Client: The target is a Next to BRCA1 central domain-containing protein from a marine sediment metagenome, possibly just one domain of it: MFEAYVAGRAPVIGALGQAIVYPGETIAADVVWRNVGGAWFAPNFRLDIRESGPFVGWQEGPWVTSPGANPGDTATVTPYRQVPSDWAPNTTIDVKLMVEGIAGEVWIEHDIFITGELAGEVEIVSVTPYVER

The starting design is a 94-residue minibinder: LSEKVEKAINKAFSVLEKNLPANEVIELLDDFLYGLEKIGIIDDDEIEDVLKNIGKKMIEKGFGEPKNENGYPDVDVVKDFLKEEIAKLKKKRQ

Computed backbone of the complex, before any changes:
Amino acid sequence: MFEAYVAGRAPVIGALGQAIVYPGETIAADVVWRNVGGAWFAPNFRLDIRESGPFVGWQEGPWVTSPGANPGDTATVTPYRQVPSDWAPNTTIDVKLMVEGIAGEVWIEHDIFITGELAGEVEIVSVTPYVER
Amino acid sequence: LSEKVEKAINKAFSVLEKNLPANEVIELLDDFLYGLEKIGIIDDDEIEDVLKNIGKKMIEKGFGEPKNENGYPDVDVVKDFLKEEIAKLKKKRQ
């Protein structure tokens, strides 16, 4: 399992539990990995997205090169993918994380984001009464 | 394992290309299980567990093991892993 998020802002969770993302925003994942091999290396990670559904084609993000790690050590990398600006609101999104050249290193999360409508909405955070003096 | 799910597994693997890298096999397994989730046979959390367990078996026996003659995952063995995992889910739900 990995944790993906909308870059640059606090998460807003929809009624069905998906994180809300607006078309044009970027989904990212902070990946902490451990080198369990015998030599230093610096793998490439990629985050892909699709409209939710089986057999729907993946839209690839760019490859992101991790800082390297010696055997036994960990490193952190943040692959990302922009949600296309032309996706309709209320579109659920699947996310795939993969490592280049390492077969079987694919992680898939279904239906963890949903596109929001580009419209304003009020949430009252606090109301401060006062007493006349 | 229901007879319909077992037939679906056998059909899917009968048309599966035999020389696919392990990551592509995992992606196709995910799509198959996702389809089962859409018709109410399994939950999304169960998909994650099934794929994690199959991936461990493939890695524990060596990268892409057991392999066919061309060095790709042996799809008949992967099919058996999937059937085993689906059977575990049926017992767990009872």

Where do they meet?

Consultant: Mostly along the binder's helix 2, which lies across target strands bearing R50, D94, K96, I108 and H110, and reaches loops at G53, P54, F55 and A103. The structures and binding outcomes are all predictions, with nothing measured. Each round's substitutions are made in the binder and judged against the best design so far.

Client: What happens with Y34N in helix 2 and D44R in helix 3?

Consultant: Predicted affinity falls sharply. Y34 rests against the target's G53, P54, D94 and H110, hydrogen bonding to D94 and the G53 backbone, while D44 hydrogen bonds to H110. The variant has no reliable pose. Asparagine probably cannot match the ring's reach, but either substitution could be responsible.

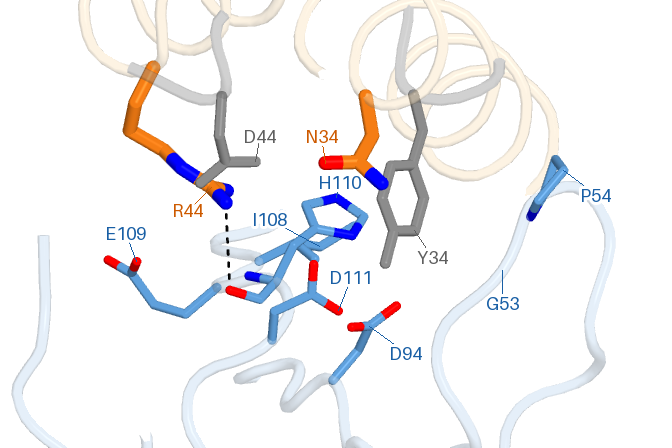
Y34N and D44R near G53, P54, D94 and H110, with old side chains gray, new ones orange and target residues blue. Each close-up shows one of several predicted models, with close polar atoms joined by dashes; the text goes by what most predictions agree on, which may be fewer bonds.

Client: And D31K, in helix 2?

Consultant: It is a far poorer predicted binder. D31 forms a salt bridge with the target's R50, lies against P54 and F55, and hydrogen bonds to the F55 backbone. No dependable pose emerges with lysine, which likely repels R50 and cannot accept that hydrogen bond.

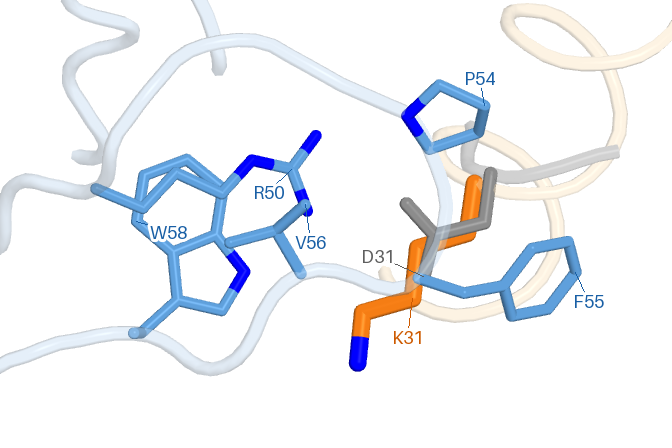
D31K laid onto the earlier design's pose, beside R50, P54 and F55.

Client: What about D30I in helix 2 with F63A in a loop?

Consultant: The pair is expected to hurt badly. D30 pairs with the target's R50, hydrogen bonds to H110 and touches I108, while F63 touches A103. The variant's placement is uncertain. Isoleucine cannot make those polar bonds and alanine removes a ring, so both are suspects.

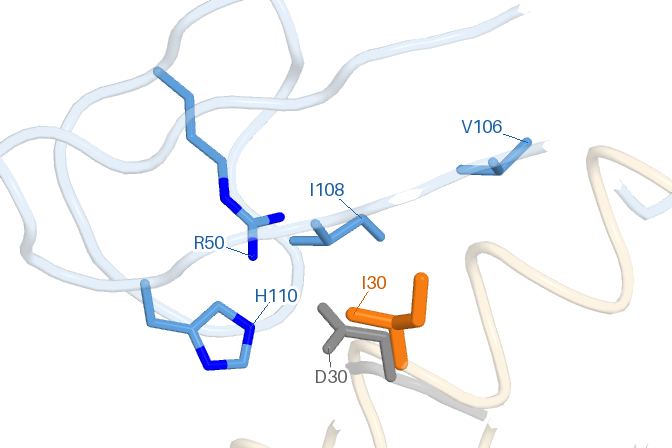
D30I laid onto the earlier design's pose, near R50, I108 and H110.

Client: How about F32Y in helix 2 with E65K in a loop?

Consultant: Predicted affinity rises, and this becomes the best design so far. F32 only grazes the target's F55, whereas Y32 settles against it. Position 65 has no lasting target contact with either side chain. Closer aromatic packing is a plausible cause, but both substitutions carry forward without either being isolated.

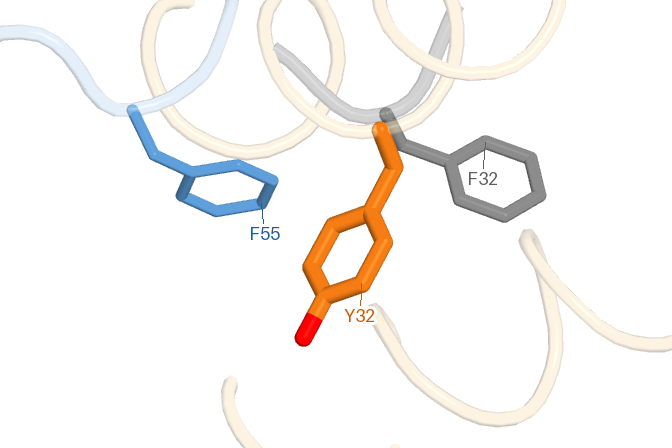
F32Y beside the target's F55.

Client: What do A22G and E27L do in helix 2?

Consultant: That variant is predicted to bind much more weakly. A22 touches the target's A103, and E27 lies along K96 in a salt bridge. The new pose is unresolved. Leucine gives up the charge pairing, while glycine removes a methyl group and may loosen the helix; their effects cannot be separated.

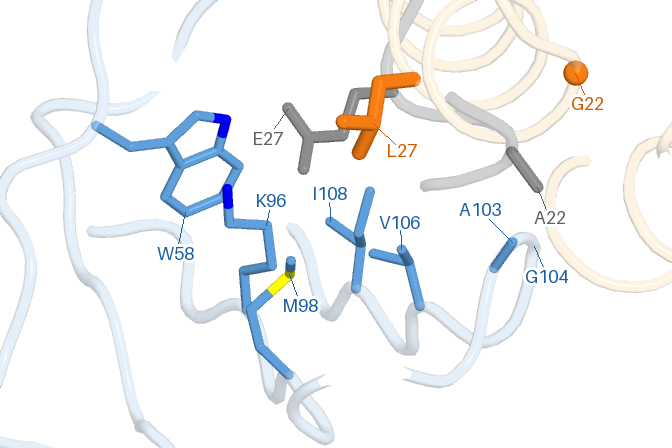
E27L and A22G near K96, M98, A103 and V106.

Client: And D30M alone?

Consultant: It is predicted to be very harmful, and no convincing pose remains. Methionine could in principle cover the target's I108, but it cannot replace the aspartate's bonds to R50 and H110. This spot appears to favor a short, charged group over a hydrophobic one.

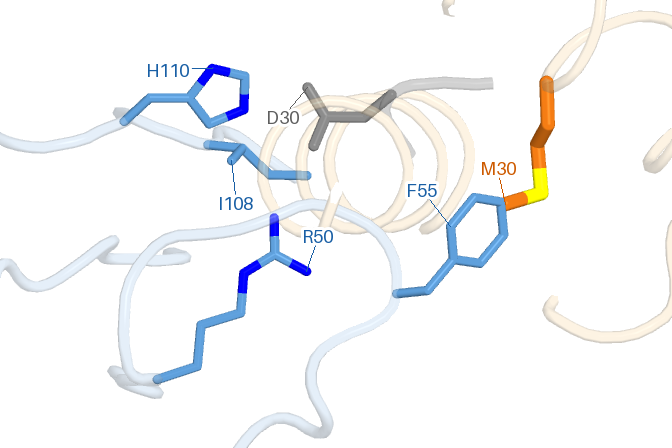
D30M laid onto the earlier design's pose, near R50, I108 and H110.

Client: What does Y32M do?

Consultant: It gives a poorer predicted binder. Methionine only brushes the target's F55, where tyrosine sits against it, and the binder's A22 also loses contact with A103. A flat ring probably supports F55 better than a flexible chain does.

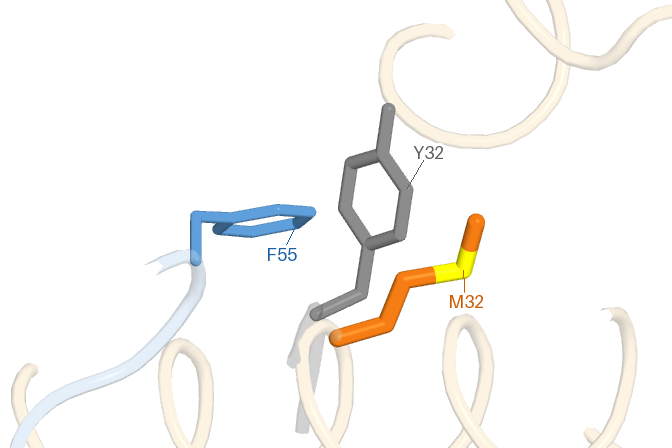
Y32M beside the target's F55.

Client: What about G35N, in helix 2?

Consultant: Predicted affinity drops steeply. G35 makes only glancing contact with the target's P54, and the asparagine variant cannot be placed reliably. Glycine's value may be the room it leaves for the target loop, which a larger residue would crowd.

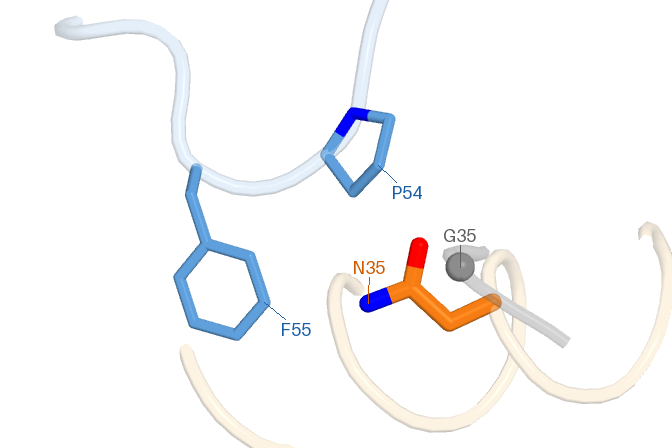
G35N laid onto the earlier design's pose, beside P54 and F55.

Client: And E27V with D30Q?

Consultant: Together they are expected to hurt greatly, leaving no trustworthy pose. They remove the acids that pair with the target's K96 and R50. Glutamine can still hydrogen bond, but it is longer than aspartate and neutral. Lost charge pairing is a reasonable explanation, though neither substitution is tested alone.

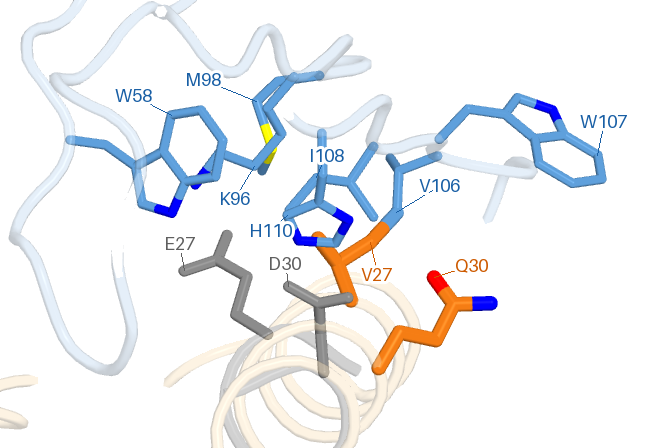
E27V and D30Q near K96, M98, I108 and H110.

Client: How does Y32D fare?

Consultant: It is predicted to bind far more weakly. The ring that meets the target's F55 gives way to a short carboxylate, and the pose becomes uncertain. Aspartate offers little surface to a phenyl ring, and its charge is probably costly to shield from water.

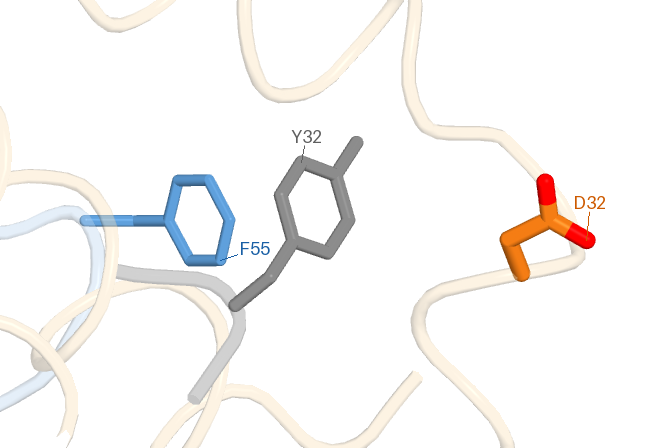
Y32D laid onto the earlier design's pose, beside F55.

Client: What about D31S with F63Y?

Consultant: The result is a much poorer predicted binder, with no settled pose. Serine cannot keep D31's salt bridge to the target's R50, while F63 by now scarcely reaches A103. Given D31K, I suspect position 31, although F63Y may contribute.

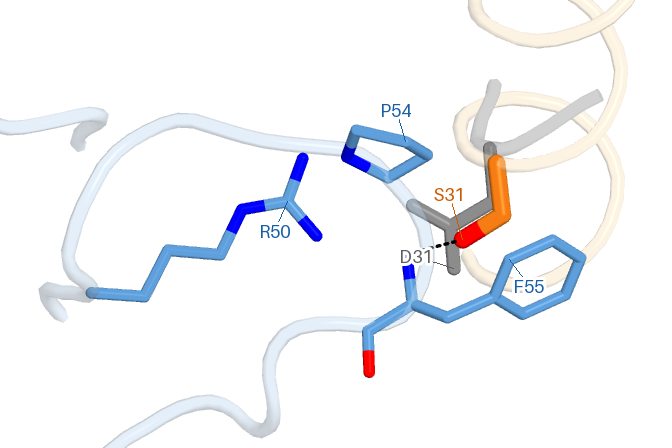
D31S near R50, P54 and F55.

Client: And Y32V with Y34S?

Consultant: Predicted affinity falls a long way, and no clear pose is found. Y32 meets the target's F55, while Y34 touches R50, G53, P54, D94 and H110. Serine keeps a hydroxyl but probably cannot deliver it to D94, and valine offers less surface than tyrosine. Either loss could matter.

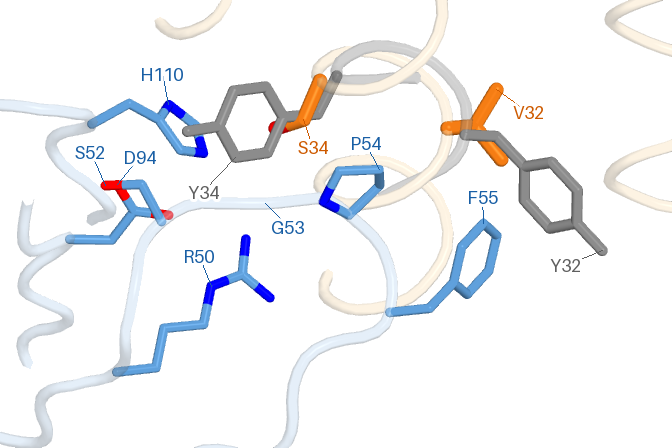
Y34S and Y32V near G53, P54, F55, D94 and H110.

Client: What comes of E27A with D44V?

Consultant: The combination is predicted to be strongly harmful. Alanine cannot form E27's salt bridge with the target's K96, and valine cannot make D44's hydrogen bond to H110. With both changed and the pose in doubt, the blame cannot be divided.

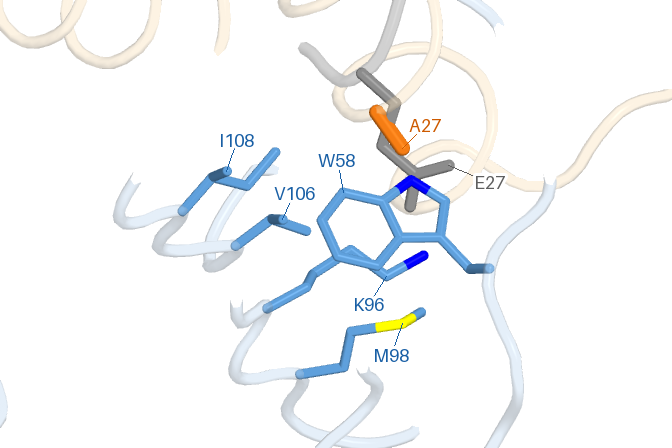
E27A near W58, K96 and M98.

Client: What about N23L and E27K, both in helix 2?

Consultant: They make a far poorer predicted binder. N23 rests on the target's V106, and E27 pairs with K96. The variant finds no credible pose. Lysine facing K96 would turn attraction into repulsion, but the effect of leucine by itself is unknown.

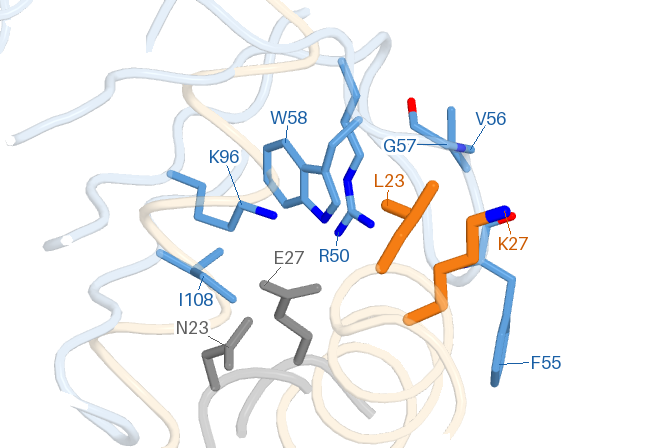
E27K and N23L laid onto the earlier design's pose, near W58, K96 and I108.

Client: And I26V, in helix 2?

Consultant: It is expected to hurt considerably. I26 sits against the target's V106, and valine, one carbon smaller, hardly reaches it. That suggests a need for close hydrophobic fit, though so small a contact change doesn't fully explain the size of the effect.

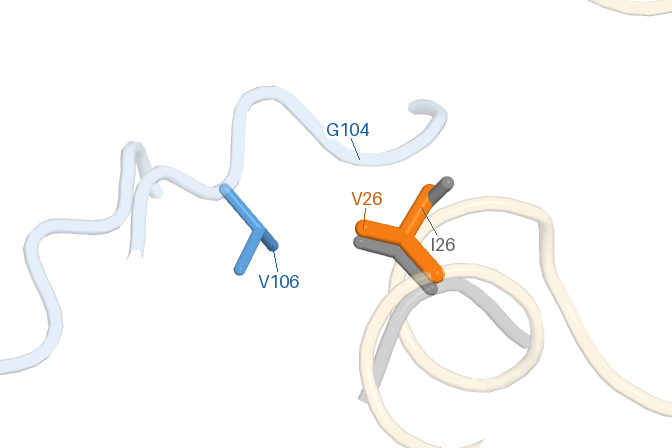
I26V beside G104 and V106.

Client: How about A22S with V75K, in helix 4?

Consultant: This variant is predicted to bind much more weakly and has no reliable pose. A22 touches the target's A103, while V75 has no consistent target contact. Serine might suit that spot poorly, or lysine might disturb the binder's own fold; the contacts don't settle it.

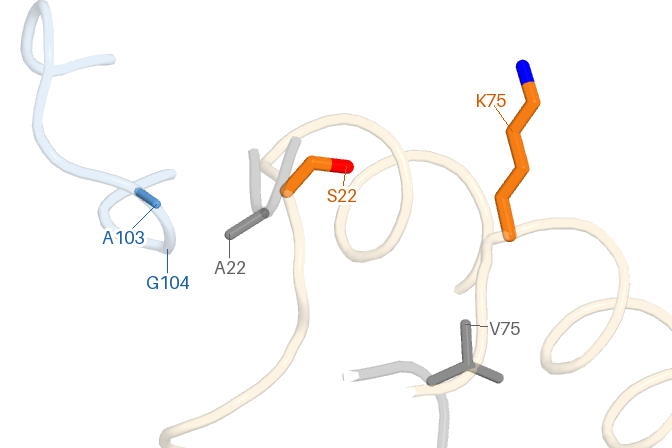
A22S and V75K, with the target's A103 and G104.

Client: What does A22K do?

Consultant: Predicted affinity rises sharply, making this the best design so far. Alanine's contact with the target's A103 gives way to a salt bridge with E105, an acid that the long lysine can reach. The interface also shifts: K79, L82 and K83 of the binder's helix 4 now meet F55. Meanwhile D30 loses its salt bridge to R50, Y32 its contact with F55, and D44 its hydrogen bond to H110. The gain may reflect both the new charge pair and this reseating.

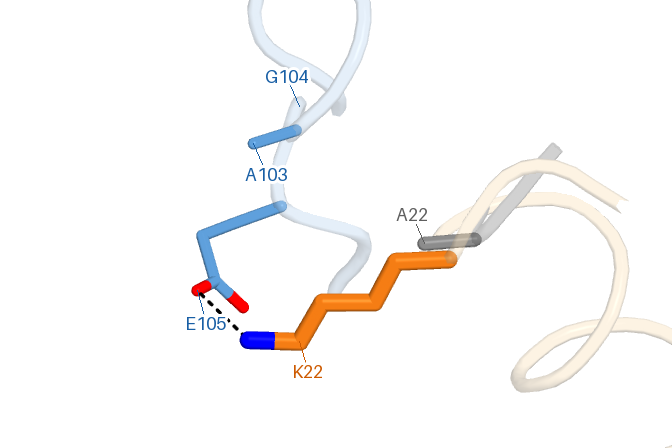
A22K near A103, G104 and E105.

Client: And Y34L?

Consultant: It is a poorer predicted binder. Leucine still touches the target's G53, P54 and H110, but loses contact with D94 and the hydrogen bonds to D94 and G53. Elsewhere, the binder's K22 lies closer against E105, and I26 replaces N23 on V106. Hydrophobic bulk seems to do only part of tyrosine's job.

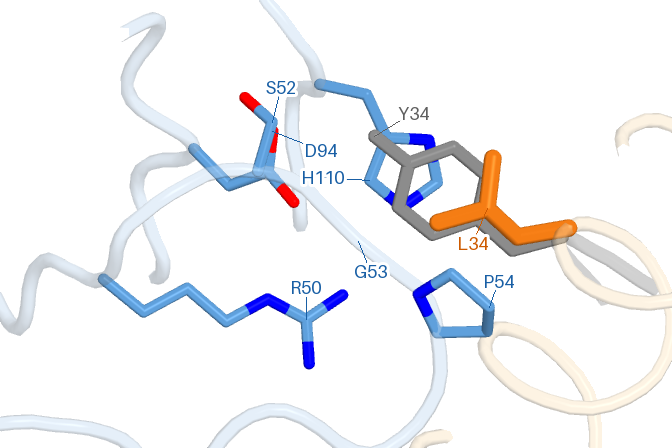
Y34L near G53, P54, D94 and H110.

Client: Which design comes out best overall?

Consultant: The one carrying A22K, F32Y and E65K, a far better predicted binder than the start, with a confidently modelled interface: LSEKVEKAINKAFSVLEKNLPKNEVIELLDDYLYGLEKIGIIDDDEIEDVLKNIGKKMIEKGFGKPKNENGYPDVDVVKDFLKEEIAKLKKKRQ

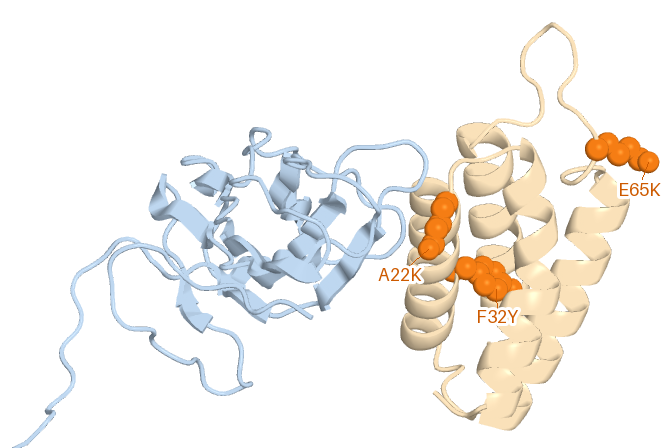
The final complex, with the target pale blue, the binder pale orange and side chains that differ from the start as orange spheres.

Client: So what does this target want from a binder?

Consultant: The predictions favor matched charges along helix 2: lysine at 22 for the target's E105, aspartate at 31 for R50 and the F55 backbone, and aspartate at 30 for H110. Glutamate at 27, facing K96, also looks worth keeping, though it only ever changes alongside another residue. Tyrosine at 34 supplies both a ring against P54 and H110 and hydrogen bonds to G53 and D94.

The target's F55 is covered by the binder's K79, L82, K83 and I86, P54 by K38, and V106 by N23. The predictions also favor isoleucine at 26, glycine at 35 and an aromatic at 32, although that evidence comes from before A22K shifts the interface.

They argue against putting positive charge opposite R50 and probably K96, trading the interface acids for hydrophobic residues, shrinking the side chains at 26, 32 or 34, and adding bulk at 35.